Scientist: This site mixes exposed hydrophobic side chains with acidic and basic ones, so a binder has to cover the greasy parts without stranding a charge. How does a nanobody manage that on the response regulatory domain-containing protein from Donghicola?

The target is: MRVALIEDDDLHAEVVGRWMARESRVVFKRFHSATEFLDSLTSNDSDLPDVVFVDYHLGESTGAEFVTKIRGMTDARSDIGIVLFSGVDIVEFSEILEGLDVDGFLLKDDLSRERLTMVAGLAVQSSHRRQELSELKGR

The starting nanobody, numbered sequentially rather than by an antibody scheme, is: QVQLQESGGGLVQAGGSLRLSCAVSGIPVSLLISYWYRQAPGKQRELVAIIFRSGETDYADSAKGRFTISRDNTKNTVYLQMDNLKPEDTAVYYCNASRRSVHYWGQGTQVTVSS

The two are predicted to dock like this:
Amino acid sequence: MRVALIEDDDLHAEVVGRWMARESRVVFKRFHSATEFLDSLTSNDSDLPDVVFVDYHLGESTGAEFVTKIRGMTDARSDIGIVLFSGVDIVEFSEILEGLDVDGFLLKDDLSRERLTMVAGLAVQSSHRRQELSELKGR
Amino acid sequence: QVQLQESGGGLVQAGGSLRLSCAVSGIPVSLLISYWYRQAPGKQRELVAIIFRSGETDYADSAKGRFTISRDNTKNTVYLQMDNLKPEDTAVYYCNASRRSVHYWGQGTQVTVSS
Repeated sequence: MRVALIEDDDLHAEVVGRWMARESRVVFKRFHSATEFLDSLTSNDSDLPDVVFVDYHLGESTGAEFVTKIRGMTDARSDIGIVLFSGVDIVEFSEILEGLDVDGFLLKDDLSRERLTMVAGLAVQSSHRRQELSELKGR
Repeated sequence: QVQLQESGGGLVQAGGSLRLSCAVSGIPVSLLISYWYRQAPGKQRELVAIIFRSGETDYADSAKGRFTISRDNTKNTVYLQMDNLKPEDTAVYYCNASRRSVHYWGQGTQVTVSS
């Protein structure tokens, strides 16, 4: 499983990176910004991440803008699994999530190894379902 | 205002034990993800242990089996129990905690392990 993280907080990225490094089936890469991640993307399926974790607050931009940009692409990049990270509570975040095409979310304060692993797996399943539907439609 | 203050460092012989404390004020420790870091002279700071809000813990490989992080919500304190200490454990140990993407640091406490 190829896992990407978009996170400008080095301490939070270190914690996530440590857990991912212990998973024998995980290839992990951290990006400091959405721009850095987008510059690294290719349409080659072997290089695309299976899931990207993105901080909702990305300095001057938001994770919502990132989600919209990815889902607007016309190739395999639009099917990448997306999980949002947030430092705000679930009530405020639930309104933000309406209308966003994401595969999961995590509150940073409720982070755990078990939750991270579970949400990553569910997001990959959701992404695979989206891919299968696109292939049936002749995409 | 949130403040973290470490204590319990000192000089100890190899094979010995120390218990570090991180007293938290300004917020209940139960709301925090809490960390212990250490930095030896001339080396980069490294993560030693984590305790999550759920009580789940994680450790650096160098600490596994020897160190235990714990939390006492009544005393509002995070602990690091360090057993079977080695000279390579000599460092300044820092408490860190986070909430809502904000990190708080203590000033550090020196641990020196003599051979």

Colleague: All structures and outcomes here are computed, and none has been confirmed by experiment. Initially, the binder's framework rests on the target's helical Leu11 and Arg18, CDR2 reaches Val15, Trp19 and Arg22, and all three CDRs meet the target's Asp109.

Scientist: The binder's Phe52, in CDR2, packs against the target's Val15, Trp19 and Leu111. What does F52W do to binding?

Colleague: It is predicted to impair binding severely, leaving no reliable docking arrangement. The larger indole probably cannot fit among those side chains.

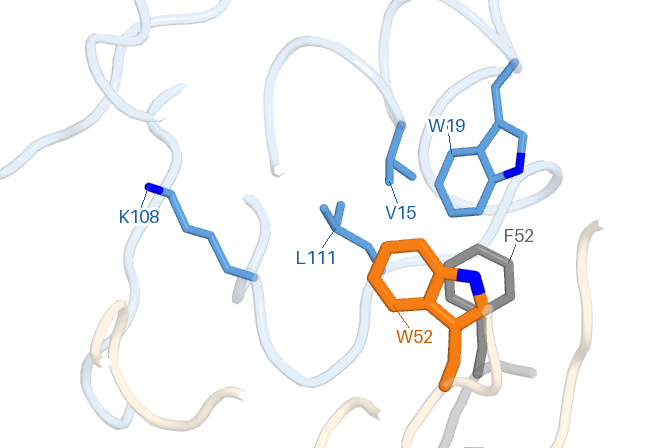
F52W beside the target's Val15, Trp19 and Leu111, with the old side chain gray, the new one orange and target residues blue. The close-ups each come from a single predicted structure, whose polar contacts are dashed; the text goes by what most predictions agree on, which may be fewer bonds.

Scientist: In CDR2, Arg53 forms salt bridges with the target's Asp109 and Asp110, while Asp58 pairs with its Arg18 and Arg22 and hydrogen-bonds to its Trp19. Does binding rise after R53K+D58T?

Colleague: No, predicted binding falls sharply, and the complex becomes uncertain. Lysine keeps the charge with different geometry, while threonine drops it. Either replacement could be responsible.

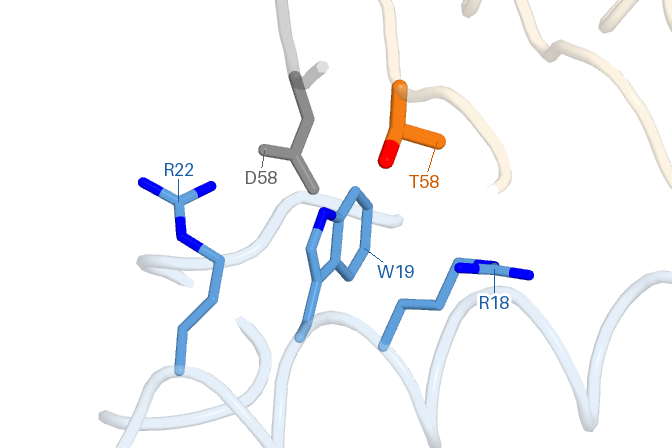
D58T near the target's Arg18, Trp19 and Arg22.

Scientist: CDR3's Asn96 and Arg99 only graze the target's Leu11 and Asp109, respectively. Is binding enhanced by N96Y+R99H?

Colleague: No, it is greatly diminished in the prediction, with no trustworthy placement. Such faint contacts don't explain that, though the loop's shape may depend on these residues.

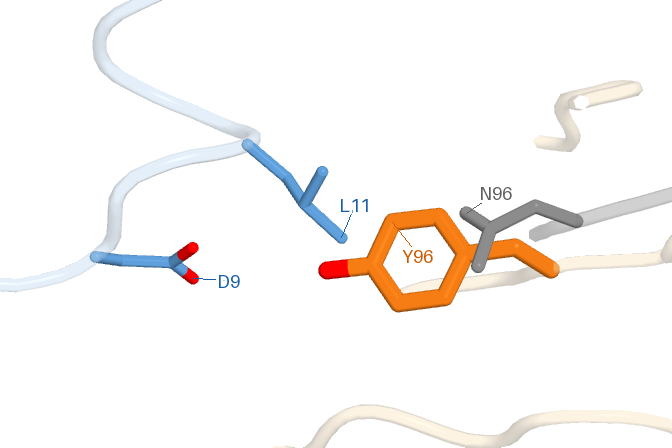
N96Y near the target's Asp9 and Leu11.

Scientist: Back in CDR2, Phe52 lies against the target's Val15, Trp19 and Leu111, and Ser54 has no lasting contact. Is F52A+S54D a better binder than the parent?

Colleague: Yes, it is predicted to be better, and it becomes the parent. Ala52 packs against the target's Ser112, which Asp54 just brushes. The binder's Ile50 and Asp58 now pack on Trp19, and Leu47 gains a backbone hydrogen bond to Arg18 as Tyr59 loses one. Removing the ring may let CDR2 settle closer, although neither replacement is tested alone.

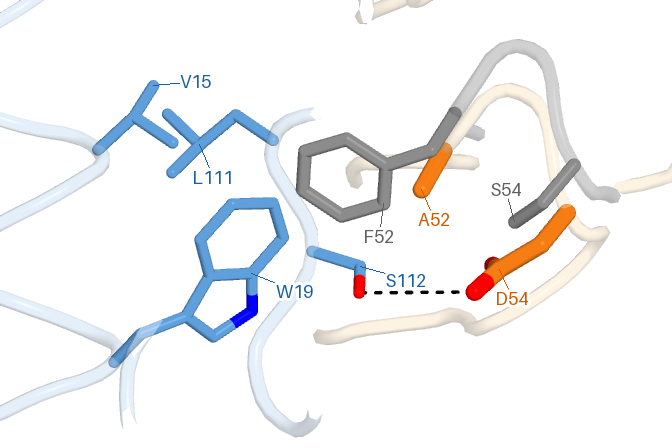
F52A+S54D with the target's Val15, Trp19, Leu111 and Ser112.

Scientist: The binder's Arg99 makes only glancing contact with the target's Asp109. Is R99E harmful or helpful?

Colleague: Harmful, by the prediction. Glutamate touches Asp109 just as lightly, but it puts a negative charge beside another, which is probably unfavorable even without close packing.

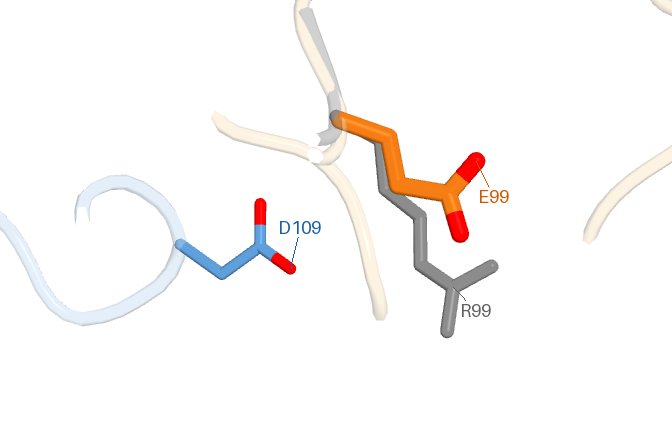
R99E beside the target's Asp109.

Scientist: Arg100 in CDR3 packs on the target's loop residue Gly87, forms a salt bridge with its Asp89 and makes a backbone hydrogen bond to its Asp109. What does R100I do?

Colleague: It greatly impairs modelled binding. The packing and backbone bond survive, but the salt bridge goes. A branched, uncharged side chain seems poorly suited to these acidic surroundings.

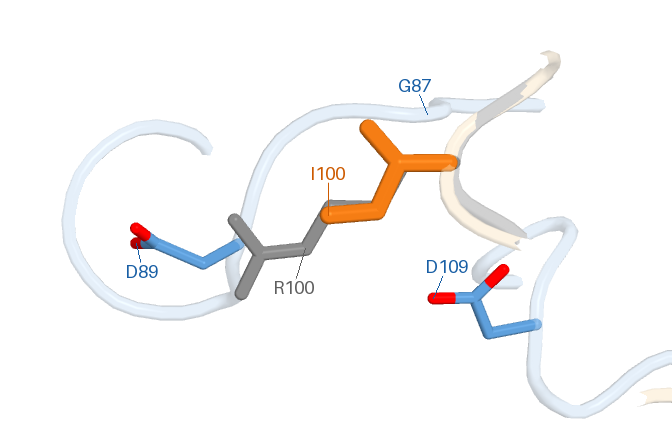
R100I with the target's Gly87, Asp89 and Asp109.

Scientist: Ile33 in CDR1 leans on the target's Asp109. Does binding rise after I33V?

Colleague: No, it is expected to fall. Valine, one carbon smaller, merely skims the target's Lys108 and Asp109, suggesting that isoleucine's reach is needed to fill the gap.

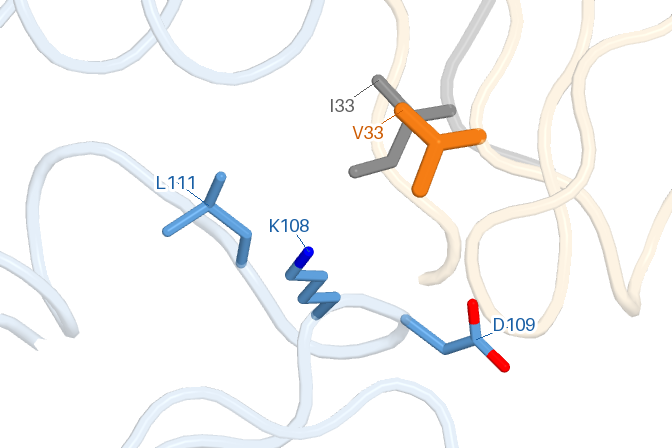
I33V near the target's Lys108, Asp109 and Leu111.

Scientist: In CDR3, Ser98 has no stable partner, and Ser101 hydrogen-bonds to the target's Lys108. Does the S98D+S101G mutant show enhanced binding?

Colleague: No, predicted binding is essentially unaltered, so the parent stays. Asp98 packs against and hydrogen-bonds to the target's His12, Arg99 pairs with Asp109, and Ile33 reaches Leu111. However, Gly101 gives up the Lys108 bond, Leu47 its bond to Arg18, and Asp58 its packing on Trp19. Gains and losses may cancel.

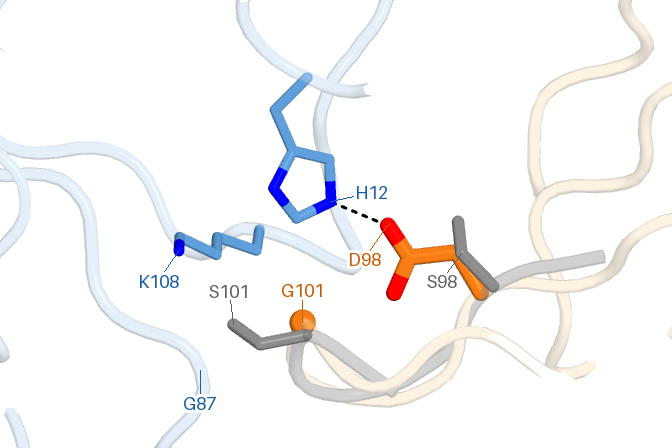
S98D+S101G with the target's His12, Gly87 and Lys108.

Scientist: CDR2's Ile50 sits against the target's Val15 and Trp19. Does I50W make a better binder than the parent?

Colleague: No, a poorer one in the prediction. Tryptophan touches Trp19 and Ser112 but leaves Val15, and the binder's Asp58 no longer packs on Trp19. The bulky ring probably disturbs its neighbors' fit.

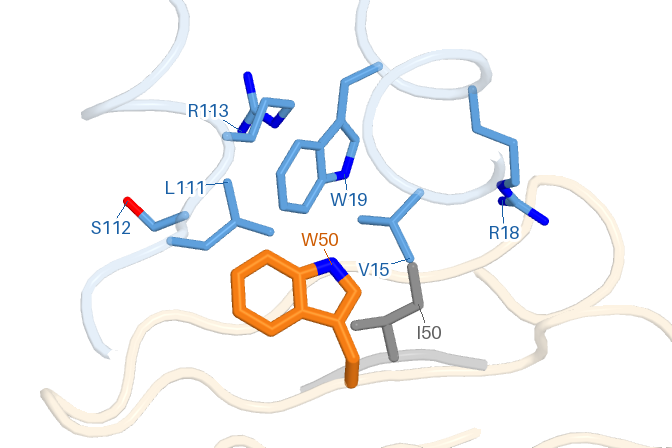
I50W near the target's Val15, Trp19 and Ser112.

Scientist: Arg100 contacts the target's Gly87, Asp89 and Asp109, while His103, also in CDR3, hydrogen-bonds to its Asp9 and packs on its Leu11. Is R100K+H103K harmful or helpful?

Colleague: Very harmful in the computed result, which offers no dependable complex. A flexible, charged lysine may cover Leu11 less well than a histidine ring, but this pair cannot separate the two effects.

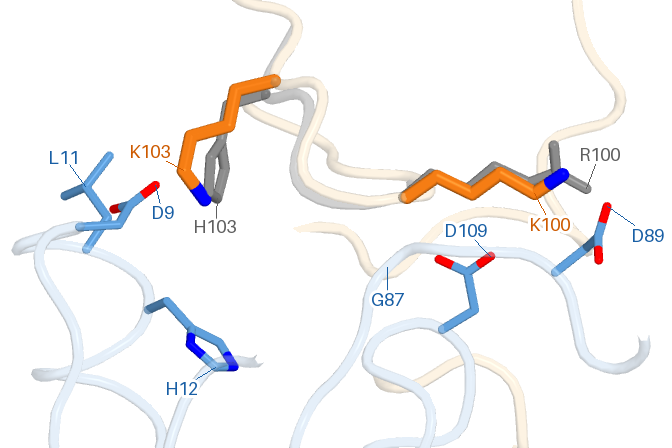
R100K+H103K with the target's Asp9, Leu11, Gly87, Asp89 and Asp109.

Scientist: In CDR2, Asp54 brushes the target's Ser112. Glu56 packs on its Arg113 and hydrogen-bonds to the backbone of Arg113 and Glu114. What does D54L+E56W do?

Colleague: It is predicted to weaken binding drastically, with no convincing docked structure. Both carboxylates become hydrophobic groups. Those residues begin a target helix, where exposed backbone NH groups typically welcome an acid, so losing Glu56 is a plausible cause.

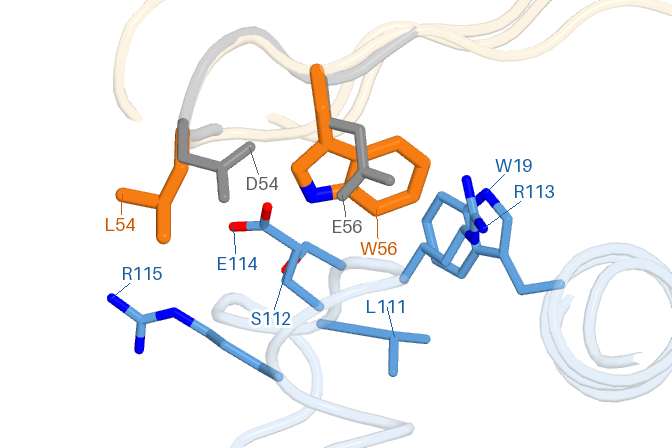
D54L+E56W laid onto the parent's pose, near the target's Ser112, Arg113 and Glu114.

Scientist: Suppose only Glu56, with its bonds to that backbone, is replaced. Does binding rise after E56Y?

Colleague: No, computed binding falls steeply. Tyrosine packs against the target's Trp19, Ser112, Arg113 and Glu114 and hydrogen-bonds to Glu114, but the backbone bonds are gone. Broader contact apparently cannot substitute for a carboxylate capping the helix.

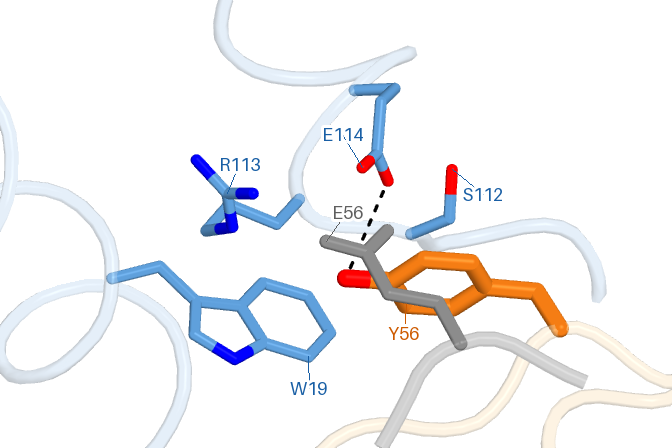
E56Y with the target's Trp19, Ser112, Arg113 and Glu114.

Scientist: The parent's Asp54 lightly touches the target's Ser112, and its Asp58 packs on Trp19 and Arg22, forming a salt bridge with the latter. Is binding enhanced by D54K+D58Y?

Colleague: No, it is predicted to be far weaker, and the binder finds no credible position. Lysine adds positive charge near an arginine-rich surface, and tyrosine may crowd Trp19. Their shares are unknown.

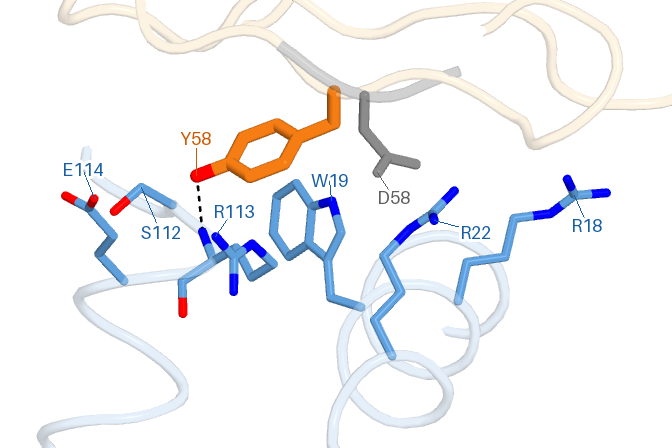
D58Y near the target's Arg18, Trp19 and Arg22.

Scientist: Arg100 meets the target's Gly87, Asp89 and Asp109, and Ser101 hydrogen-bonds to its Lys108. Is R100K+S101D a better binder than the parent?

Colleague: Yes, it is the better binder as modelled, and both replacements carry forward. Asp101 forms a salt bridge with Lys108, despite lying near the target's Asp55. Lys100 keeps the Gly87 packing and the backbone bond to Asp109. The binder's Arg99 also pairs with Asp109, and Ile33 reaches Leu111.

Scientist: What about the salt bridge to Asp89?

Colleague: It disappears, as it does with isoleucine, so it is dispensable in this combination. Lysine's retained charge may matter, or the new ion pairs may compensate. Since lysine is tolerated here, suspicion for the R100K+H103K result shifts toward H103K, without proof.

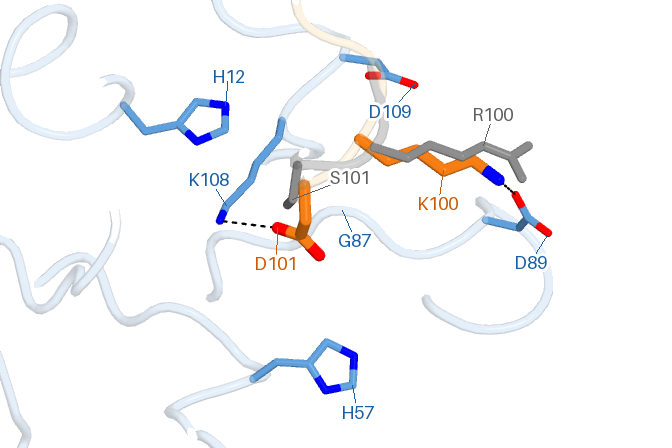
R100K+S101D with the target's Gly87, Asp89, Lys108 and Asp109.

Scientist: Asp58 still rests on the target's Trp19 and pairs with its Arg22. Is D58N harmful or helpful?

Colleague: Helpful, according to the prediction, and this mutant becomes the parent. Asparagine gives up the salt bridge but hydrogen-bonds to the target's Arg18, including its backbone, and packs on Arg18 and Trp19. An amide can donate a hydrogen bond to a backbone carbonyl, which a carboxylate cannot, and that may explain the gain. The binder's Leu47 also reaches Val15, while Asp54 bonds to Ser112, though near the like-charged Glu114.

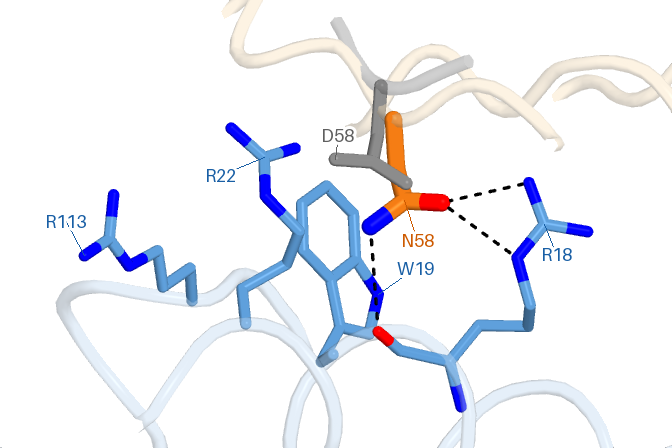
D58N with the target's Arg18, Trp19 and Arg22.

Scientist: In CDR2, Ile50 now packs on the target's Trp19, and Tyr59 makes a backbone hydrogen bond to its Arg18. What does I50L+Y59N do?

Colleague: It badly impairs predicted binding. Leu50 touches Val15 and Trp19, Asn59 keeps the backbone bond, and Thr57 gains one to the target's Arg22. Yet Ile33 leaves Asp109, Leu47 leaves Val15, and Glu56 loses its bond to the Arg113 backbone. Either replacement may shift the whole binding face.

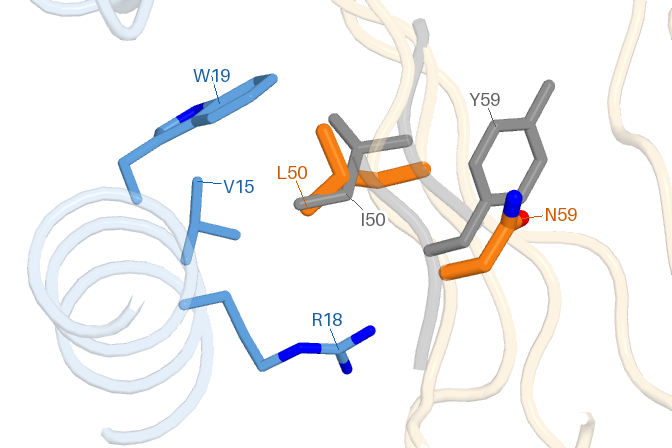
I50L+Y59N near the target's Val15, Arg18 and Trp19.

Scientist: Ala52 packs on the target's Trp19 and Ser112, while Asn58 bonds to its Arg18 and lies against Trp19. Does binding rise after A52V+N58W?

Colleague: No, it drops markedly in the prediction. Val52 keeps alanine's partners, and Trp58 packs on Arg18, Trp19 and Arg22, but the hydrogen bonds from position 58 vanish. Leu47 loses Val15 and Arg18, and a new salt bridge from Asp54 to the target's Arg115 doesn't make up for it. The combined bulk probably pushes the framework away.

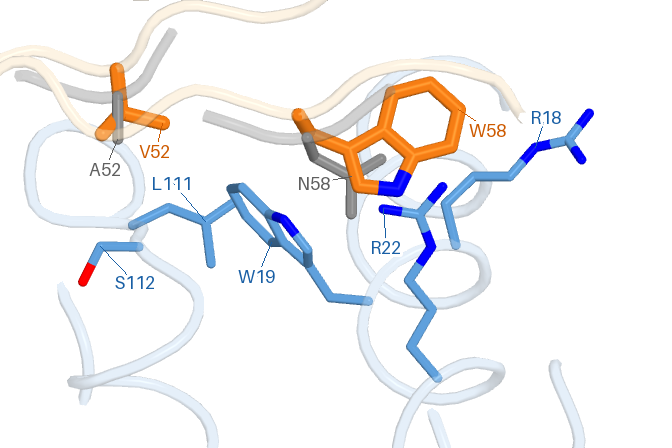
A52V+N58W with the target's Arg18, Trp19, Arg22 and Ser112.

Scientist: Which design comes out best overall?

Colleague: The one carrying F52A+S54D+D58N+R100K+S101D. Its modelled interface is confident, and its predicted binding is far better than the starting nanobody's.

Its sequence is: QVQLQESGGGLVQAGGSLRLSCAVSGIPVSLLISYWYRQAPGKQRELVAIIARDGETNYADSAKGRFTISRDNTKNTVYLQMDNLKPEDTAVYYCNASRKDVHYWGQGTQVTVSS

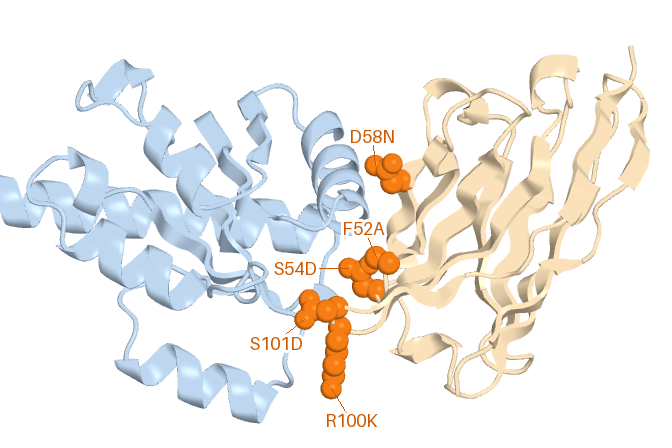
The final complex, with the target pale blue, the binder pale orange and side chains that differ from the start as orange spheres.

Scientist: So what does this target want from a binder?

Colleague: The predictions favor compact side chains around the target's Trp19: the binder's Ile50, Ala52 (introduced together with Asp54) and Asn58, whose amide bonds to Arg18. They favor Glu56 against the backbone of the target's Arg113 and Glu114, and Ile33 against its Asp109. In CDR3, they favor positive residues at 99 and 100 near the target's acids, combined with Asp101 facing its Lys108.

The binder's Tyr35 and Leu47 cover the target's Val15, its Tyr37, His103 and Trp105 cover Leu11, and its Arg53 pairs with Asp109, though none is tested alone. The predictions argue against large aromatics at 50, 52, 56 and 58, a shorter side chain at 33, an acid at 99 and a branched hydrophobic residue at 100.